Reshaping a helical minibinder against a Spirochaeta aurantia protein

A phenylalanine on a loop marked this site on the uncharacterized 12.7 kDa protein from the trpE 5' region of Spirochaeta aurantia, and a 94-residue minibinder cupped it between its first two helices. Every structure here was computed rather than measured, so read each binding effect as a prediction.

Target: MATDASYAAFVVDQAGPRLRVRVGRMFGEYALYVDEKVVGFLCDNRTLLKPTDAGREFFENPEIGHPYPGAKDYWVADDVVEEAPRFQDLLRVTAAALPAPKPRKAKTKTPGAQP

Starting binder: SDEYIEVIGFLRSVQLRKARKGEGFTKEAKEEFLDYIEYYEGDMSKAILKLLRSFVKKLEEASKTPEGIKKLPDITEFYLIAFLQLAEEELKNQ

This is the structural model for those sequences.
């Protein structure tokens, strides 16, 4: 059970150059960050995004996924990922709906950075 | 914010799946886990940090022997429950 590095690269590619998007490696899965906020996870070669009121309109009938047992509901966004402009708008509104990240300590290493 | 709870919860669930397959807690997994703990350190209480660091030490020690590796699923699950209970209690008191 894992997410291929090529899938993670594809997702970042679909997010385009205008958003500050990165992934953080997590034991063969990934966290997905926009503007240093966790907007979701890449798990089992699927994209799970945090549900927000603003993001709801991007789905007709969203499939629910859980990145781990007992987690709150996430939306499976695989179909949206395939449409880059739609995915980019979804990421933008999702990140805007989330709290700003706390300031980090100086010289804190970015976890899960790609080599 | 509760972002660190989601991230650490996810990391531990991935570790639990690996432990159930008989995989030990590798040096690479330890380094990744510690990096995430340090990154989110400012979001965490001292009690949470102590719990997470104890978890890392327990997994590392257990992974030194085949007998310990067999116990990794139980150790991981115990510390996950303890982590979630403590984190939830602290959120309620804010």
């Amino acid at each position: 059970m894992a997410t291929d590095a090529s899938y993670a690269a594809f997702v970042v590619d679909q997010a385009g150059p205008r958003l500050r998007v990165r992934v953080g490696r997590m034991f063969g899965e990934y966290a997905l960050y926009v503007d240093e906020k966790v907007v979701g996870f890449l798990c089992d070669n699927r994209t799970l995004l945090k549900p927000t009121d603003a993001g709801r309109e991007f789905f007709e009938n969203p499939e629910i996924g859980h990145p781990y047992p007992g987690a709150k509901d996430y939306w499976v966004a695989d179909d949206v990922v395939e449409e880059a402009p739609r995915f980019q708008d979804l990421l933008r509104v999702t990140a805007a709906a989330l709290p700003a990240p706390k300031p980090r300590k100086a010289k804190t290493k970015t976890p899960g950075a790609q080599p | 914010s509760d972002e660190y709870i989601e991230v650490i919860g996810f990391l531990r669930s991935v570790q639990l799946r690996k432990a159930r397959k008989g995989e030990g807690f590798t040096k690479e997994a330890k380094e990744e886990f510690l990096d995430y703990i340090e990154y989110y350190e400012g979001d965490m209480s001292k009690a949470i940090l102590k719990l997470l660091r104890s978890f890392v030490k327990k997994l590392e020690e257990a992974s030194k022997t085949p007998e310990g590796i067999k116990k990794l699923p139980d150790i991981t699950e115990f510390y996950l429950i303890a982590f979630l209970q403590l984190a939830e209690e602290e959120l309620k008191n804010q």

That residue, the target's Phe27, lay beside Met26. Binder helix 1 continued across the target's Phe41 and Tyr68, while helix 2 reached its basic tail around Arg104. Each round applied swaps to the working design, the best so far, and only improvements were carried forward.

Round 1 put valine in place of Phe10 and histidine in place of both Ala29 and Tyr36. On the target, Phe10 had covered Met26, Glu29, Phe41, Cys43, Pro67 and Tyr68; Ala29 had touched Phe27; and Tyr36 had met Met26 and Pro111 and hydrogen-bonded to Arg25's backbone. After these swaps, the binder was predicted to bind more loosely. No reliable complex emerged to explain why.

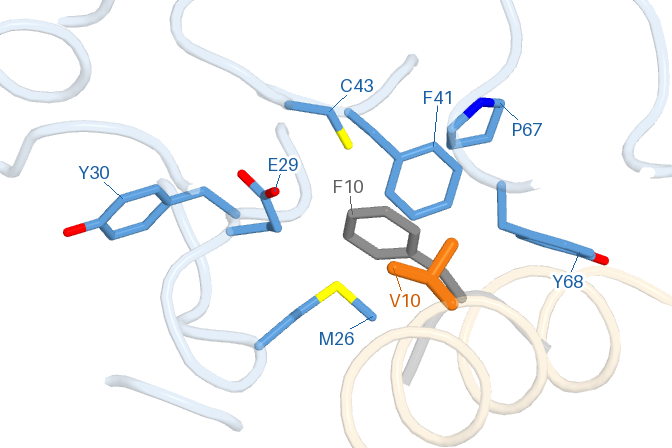
Valine (orange) in place of Phe10 (gray), with target residues in blue, including Met26, Phe41 and Tyr68. In every panel, a dashed line is a polar contact in that particular model; the text goes by what most predictions agree on, which may be fewer bonds.

Round 2 tried histidine in place of Tyr36, the partner of target Arg25, and valine in place of Gly42, which had no lasting contact. The variant was modeled to bind about as well. His36 kept the backbone hydrogen bond and Val42 reached target Lys102, but a salt bridge to target Lys109 disappeared, so gains and losses may have canceled.

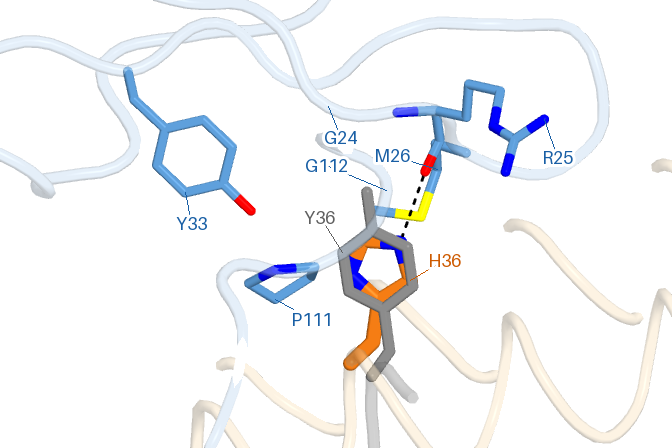
Histidine in place of Tyr36, near target Arg25, Met26 and Pro111.

Round 3 put glutamine in place of Glu6, phenylalanine in place of Lys18 and tyrosine in place of Phe33. Glu6 had hydrogen-bonded to target Tyr74; Lys18 had grazed target Phe27, and Phe33 had pressed against it. Predicted performance fell far below the working design's. The placement was uncertain, leaving the cause open.

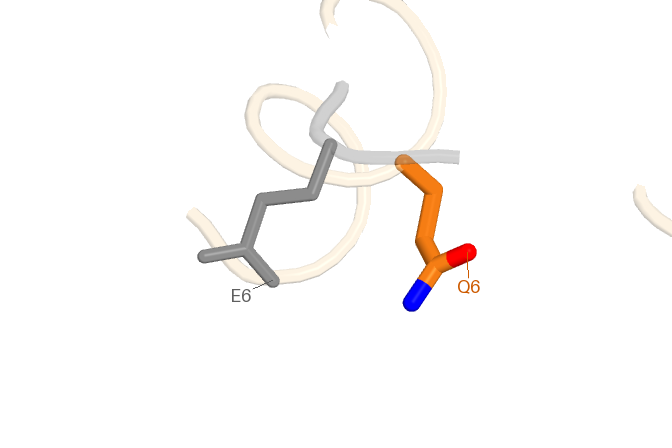
Glutamine in place of Glu6, with the old binder overlaid on the new pose and no target residue close enough to draw.

Round 4 combined valine in place of Phe10, on the target's Phe41 patch, with phenylalanine in place of Tyr39, which had rested on target Arg104, Thr108 and Pro111. Afterward, looser binding was expected, with no dependable pose to interpret.

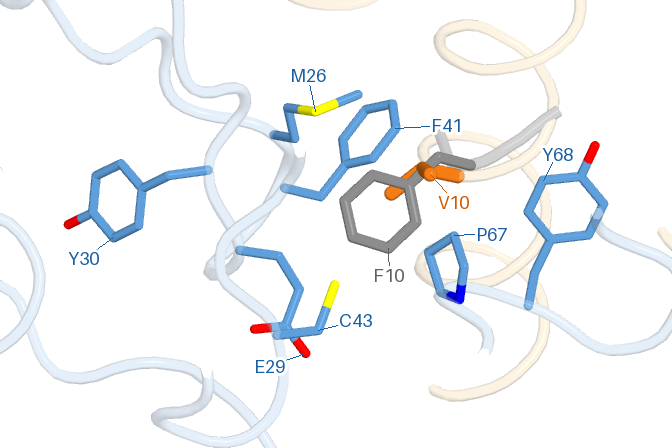
Valine in place of Phe10, near target Phe41, Cys43 and Pro67.

Round 5 used valine in place of both Phe10 and Gly42, lysine in place of Glu28 and histidine in place of Tyr36. Phe10 and Tyr36 had shared target Met26; the others had no stable partner. The variant was predicted to bind about as well. Val10 retained target Met26, Phe41, Pro67 and Tyr68. Val42 met target Lys102 and Arg104, perhaps offsetting polar contacts lost elsewhere.

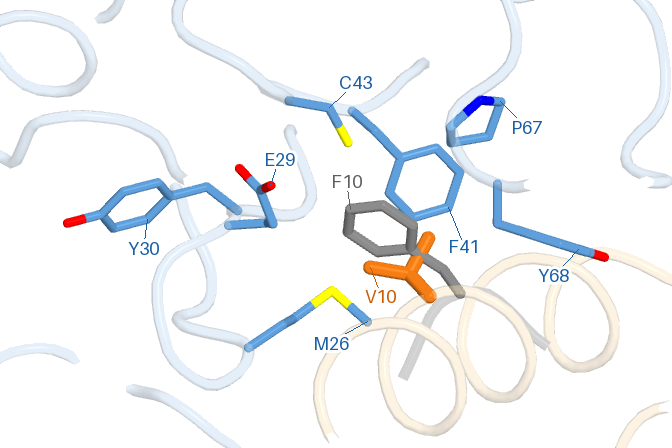
Valine in place of Phe10, among target Met26, Phe41, Pro67 and Tyr68.

Round 6 put leucine in place of Glu3 and phenylalanine in place of both Gly9 and Val14. These had touched target Val38, Tyr68 (faintly) and Phe27, respectively. In the prediction, this variant performed far worse than the working design. Two new rings may have crowded helix 1's binding face, though no trustworthy pose confirmed that.

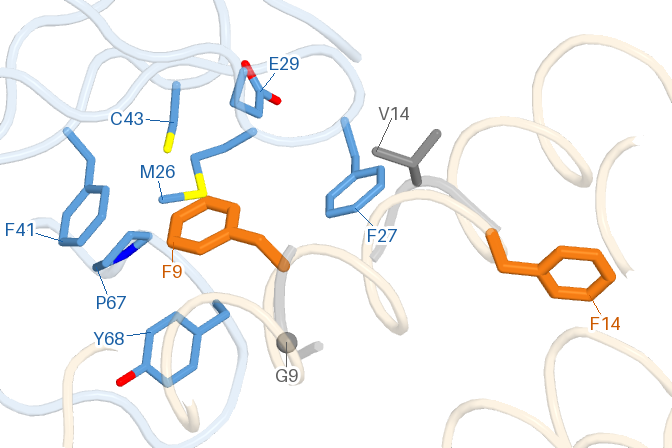
Phenylalanines in place of Gly9 and Val14, near target Phe27 and Tyr68, with the old binder overlaid on the new pose.

Round 7 tried leucine in place of Gln15, phenylalanine in place of Tyr36 and aspartate in place of Ser54. Gln15 had touched target Phe27, Tyr36 had bonded to target Arg25, and Ser54, in helix 3, had no steady partner. After these swaps, much looser binding was predicted. The pose was unresolved, but phenylalanine cannot make a side-chain hydrogen bond like tyrosine's, which may have mattered.

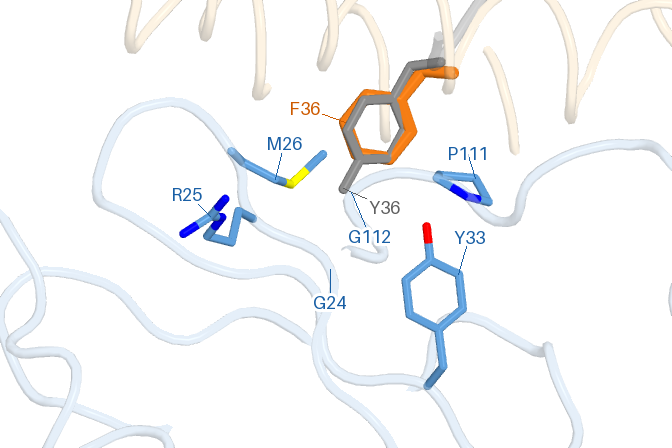
Phenylalanine in place of Tyr36, near target Arg25 and Pro111.

Round 8 put methionine in place of Glu32 and tyrosine in place of Asp43. Glu32 had formed a salt bridge with target Arg25, and Asp43 with target Lys102 and Arg104. The variant was computed to bind far worse. No firm pose resulted; removing acids opposite basic residues was a plausible cause.

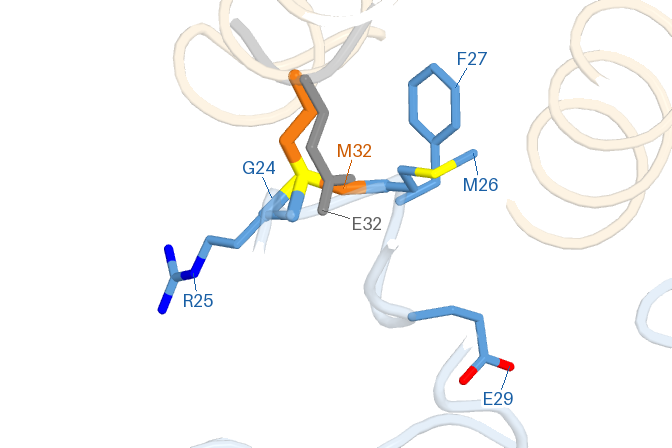
Methionine in place of Glu32, near target Arg25 and Phe27, with the old binder overlaid on the new pose.

Round 9 used aspartate in place of Glu6, alanine in place of Gly9 and asparagine in place of Lys18. Glu6 had reached target Tyr74, while the others had brushed target Tyr68 and Phe27. Modeled performance was far poorer than the working design's, without a settled pose. Perhaps the shorter acid fell short, but it was not tested alone.

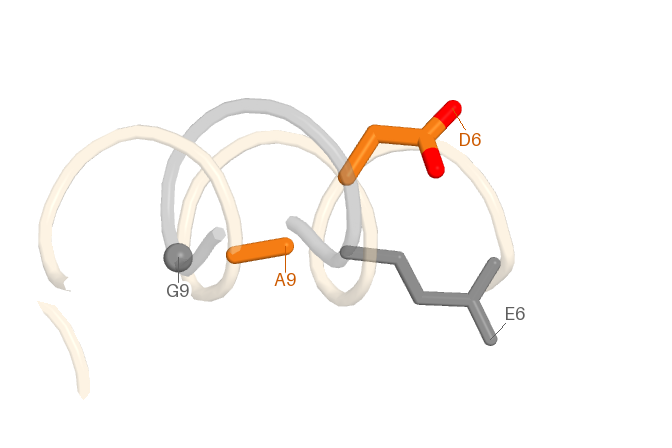
Aspartate in place of Glu6 and alanine in place of Gly9, with the old binder overlaid on the new pose and no target residue within drawing range.

Round 10 put aspartate in place of Leu11 and tryptophan in place of Phe33. Both had contacted target Phe27, and Leu11 also Met26. Afterward, the binder was expected to hold far more loosely. It could not be placed reliably, but charge and extra bulk probably suited this greasy cluster poorly.

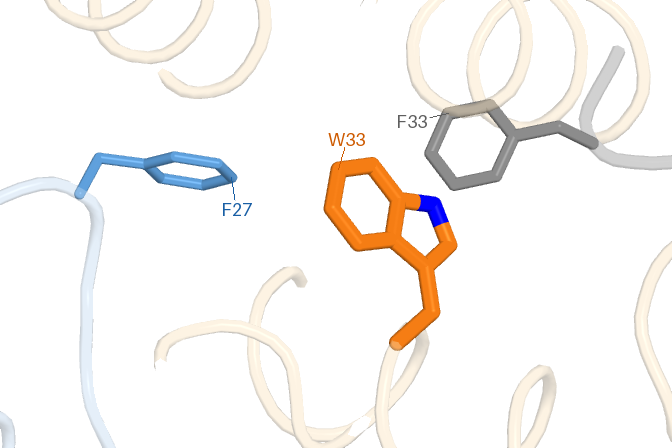
Tryptophan in place of Phe33, beside target Phe27, with the old binder overlaid on the new pose.

Round 11 paired valine in place of Phe10, on the target's Phe41 patch, with leucine in place of Gln15, beside target Phe27. The variant was predicted to bind better and became the working design. Val10 kept most of the patch, binder Val7 gained target Phe41, and Leu15 offered Phe27 a nonpolar surface. Both swaps had appeared in losing variants, so the benefit apparently depended on context.

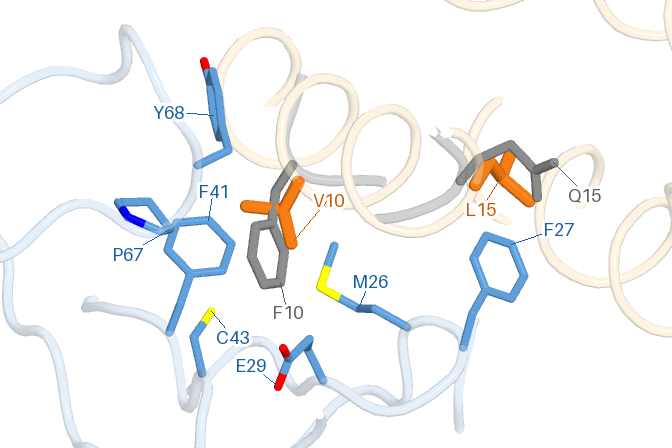
Valine in place of Phe10 and leucine in place of Gln15, near target Met26, Phe27 and Phe41.

Round 12 tried tryptophan in place of Glu3, then hydrogen-bonded to target Val38's backbone, and glutamate in place of Gly42, which had skimmed target Lys102. Computed performance dropped far below the new working design's. Tryptophan may have been too bulky, though no credible pose showed it.

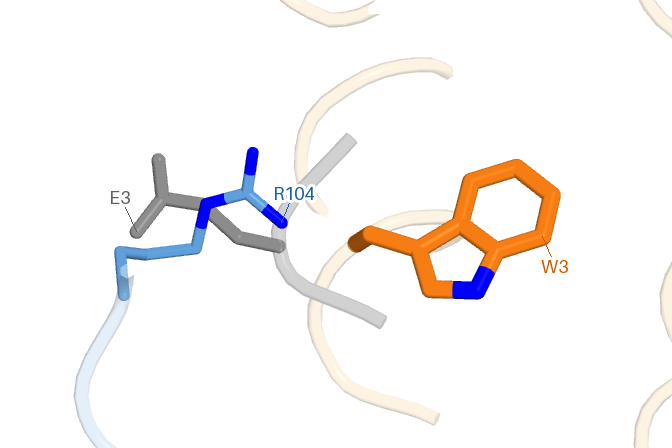
Tryptophan in place of Glu3, near target Arg104, with the old binder overlaid on the new pose.

Round 13 put valine in place of Gly9, glutamine in place of Glu32 and tyrosine in place of Gly42. Glu32 had leaned on target Phe27, and the glycines had grazed target Tyr68 and Lys102. After these swaps, far weaker binding was predicted. With the pose uncertain, lost charge and added bulk both remained suspects.

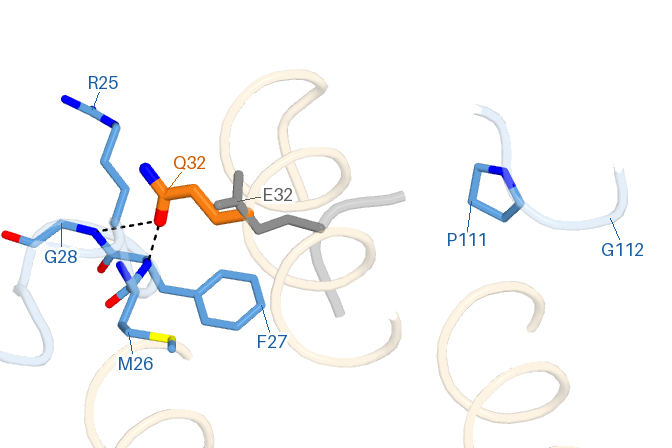
Glutamine in place of Glu32, near target Arg25 and Phe27.

Round 14 used isoleucine in place of Val10, methionine in place of Leu15 and phenylalanine in place of Tyr36, which had held the target's Phe41 patch, Phe27 and Arg25 backbone, respectively. The variant was modeled to bind far worse. Ile10 lost target Met26 and Tyr68, Met15 had no persistent contact, and Phe36 lacked the hydrogen bond. Together, these conservative swaps seemed to shift the binder.

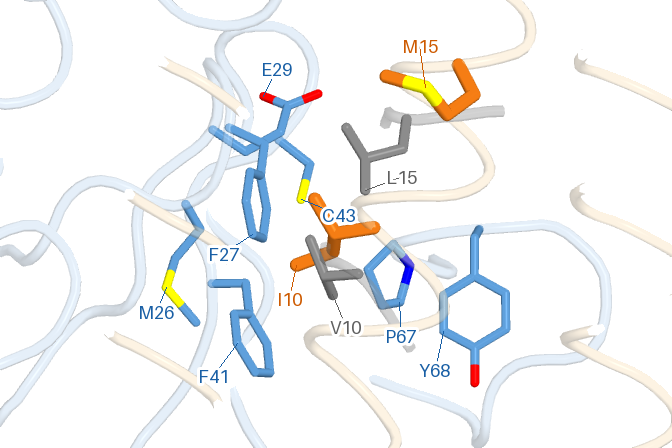
Isoleucine in place of Val10 and methionine in place of Leu15, with target Phe27, Phe41 and Pro67.

Round 15 put glycine in place of Glu3, methionine in place of Leu11 and histidine in place of Tyr36. Glu3 had touched target Val38, Leu11 target Met26 and Phe27, and Tyr36 target Arg25, Pro111 and Gly112. This variant was predicted to outperform the working design and replaced it. Gly3 made little contact, Met11 kept both partners, and His36 preserved the hydrogen bond while adding target Gly24. Binder Glu32 regained a hydrogen bond to target Phe27's backbone, suggesting a better seat on that loop.

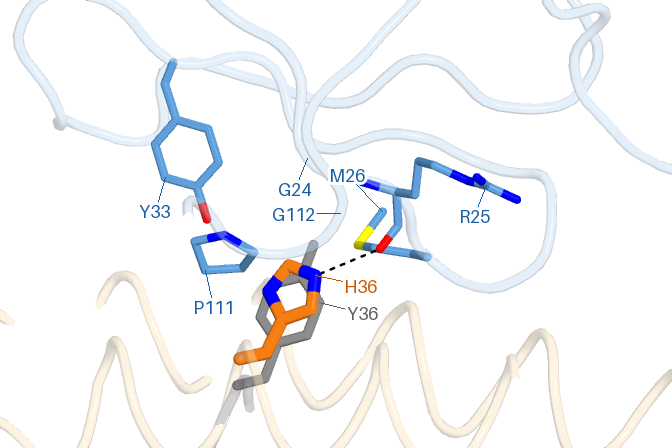
Histidine in place of Tyr36, near target Gly24, Arg25 and Pro111.

Round 16 tried aspartate in place of both Ser1 and Ala29, phenylalanine in place of Tyr39 and tyrosine in place of Phe55. Ser1 had brushed target Lys102, Ala29 had touched target Phe27, Tyr39 had hydrogen-bonded to target Arg22 and Glu36, and Phe55 had no regular target contact. Afterward, much looser binding was expected. Phe39 lost those bonds, while Tyr55 stayed off the interface, where its hydroxyl might have disturbed helix 3's packing.

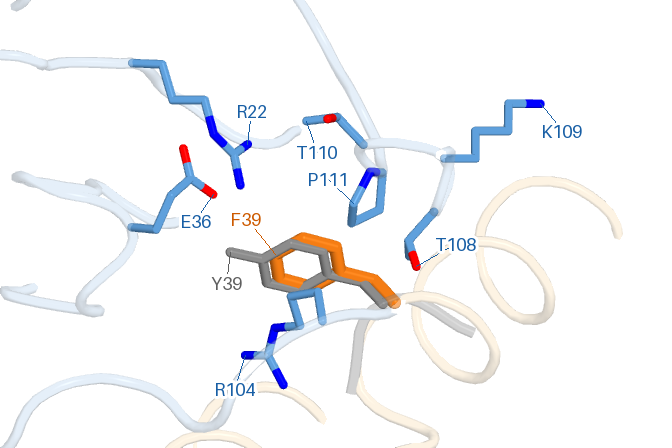
Phenylalanine in place of Tyr39, with target Arg22, Glu36 and Arg104.

Round 17 put tyrosine in place of Val14, which had nestled against target Phe27 and Glu29, and valine in place of Arg17, that glutamate's salt-bridge partner. The variant was predicted to bind far worse. No convincing pose emerged, but crowding and the missing charge pair could both have contributed.

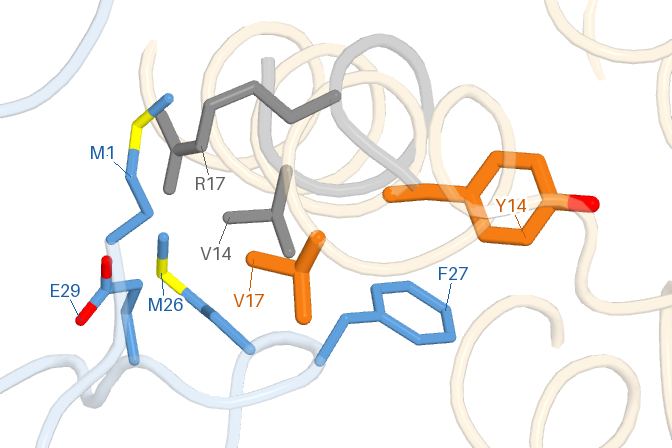
Tyrosine in place of Val14 and valine in place of Arg17, near target Phe27 and Glu29.

Round 18 used aspartate in place of both Ser1 and Ala29, phenylalanine in place of Tyr39 and valine in place of Gly42. Ser1 and Gly42 had skimmed target Lys102, Ala29 had met target Phe27, and Tyr39 had bonded to target Arg22 and Glu36. Predicted performance beat the working design's, and the swaps were kept. Asp1 had no lasting contact, Asp29 stayed on target Phe27, Phe39 met target Tyr33, Glu36 and Arg104, and Val42 also reached that arginine. Compared with round 16, the difference lay in adding Val42, keeping Phe55, or both.

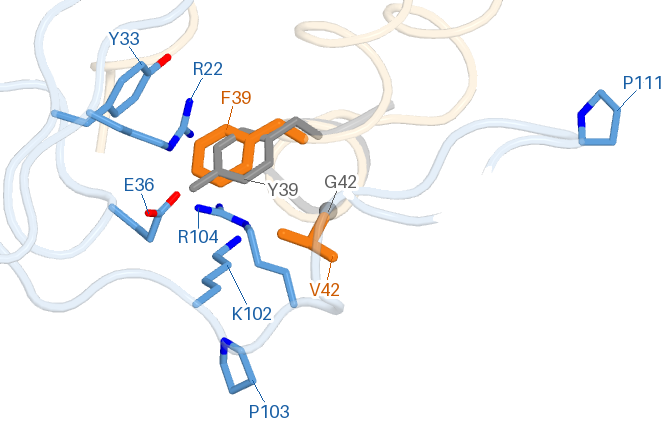
Phenylalanine in place of Tyr39 and valine in place of Gly42, near target Tyr33, Glu36 and Arg104.

The best design combined rounds 11, 15 and 18 and was predicted to bind far better than the start, with a confidently modeled interface.

Final binder: DDGYIEVIGVMRSVLLRKARKGEGFTKEDKEEFLDHIEFYEVDMSKAILKLLRSFVKKLEEASKTPEGIKKLPDITEFYLIAFLQLAEEELKNQ

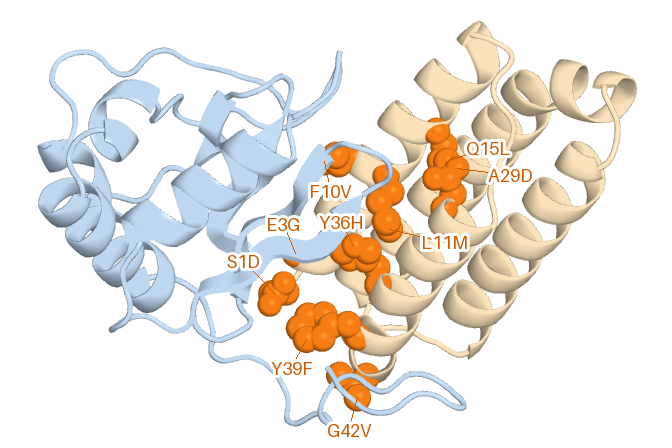
The final complex, with the target pale blue, the binder pale orange and side chains changed from the start as orange spheres.

Overall, the predictions favored a nonpolar cradle for target Met26 and Phe27, built from binder Met11, Val14, Leu15 and Phe33, with compact Val7 and Val10 over target Phe41. Around it they favored complementary charges: binder Glu6 with target Lys50, Arg17 with target Glu29, Glu32 with target Arg25, and Asp43 with target Arg104. Binder position 36 suited histidine or tyrosine, rings able to hydrogen-bond to the target backbone, and Phe39 and Val42 gave target Arg104 a surface to rest on. The predictions disfavored combinations that put large rings at binder positions 3, 9 or 14, charge at 11 or phenylalanine at 36, or that removed those charged partners. Since swaps always came in groups, each single-position preference remained an inference.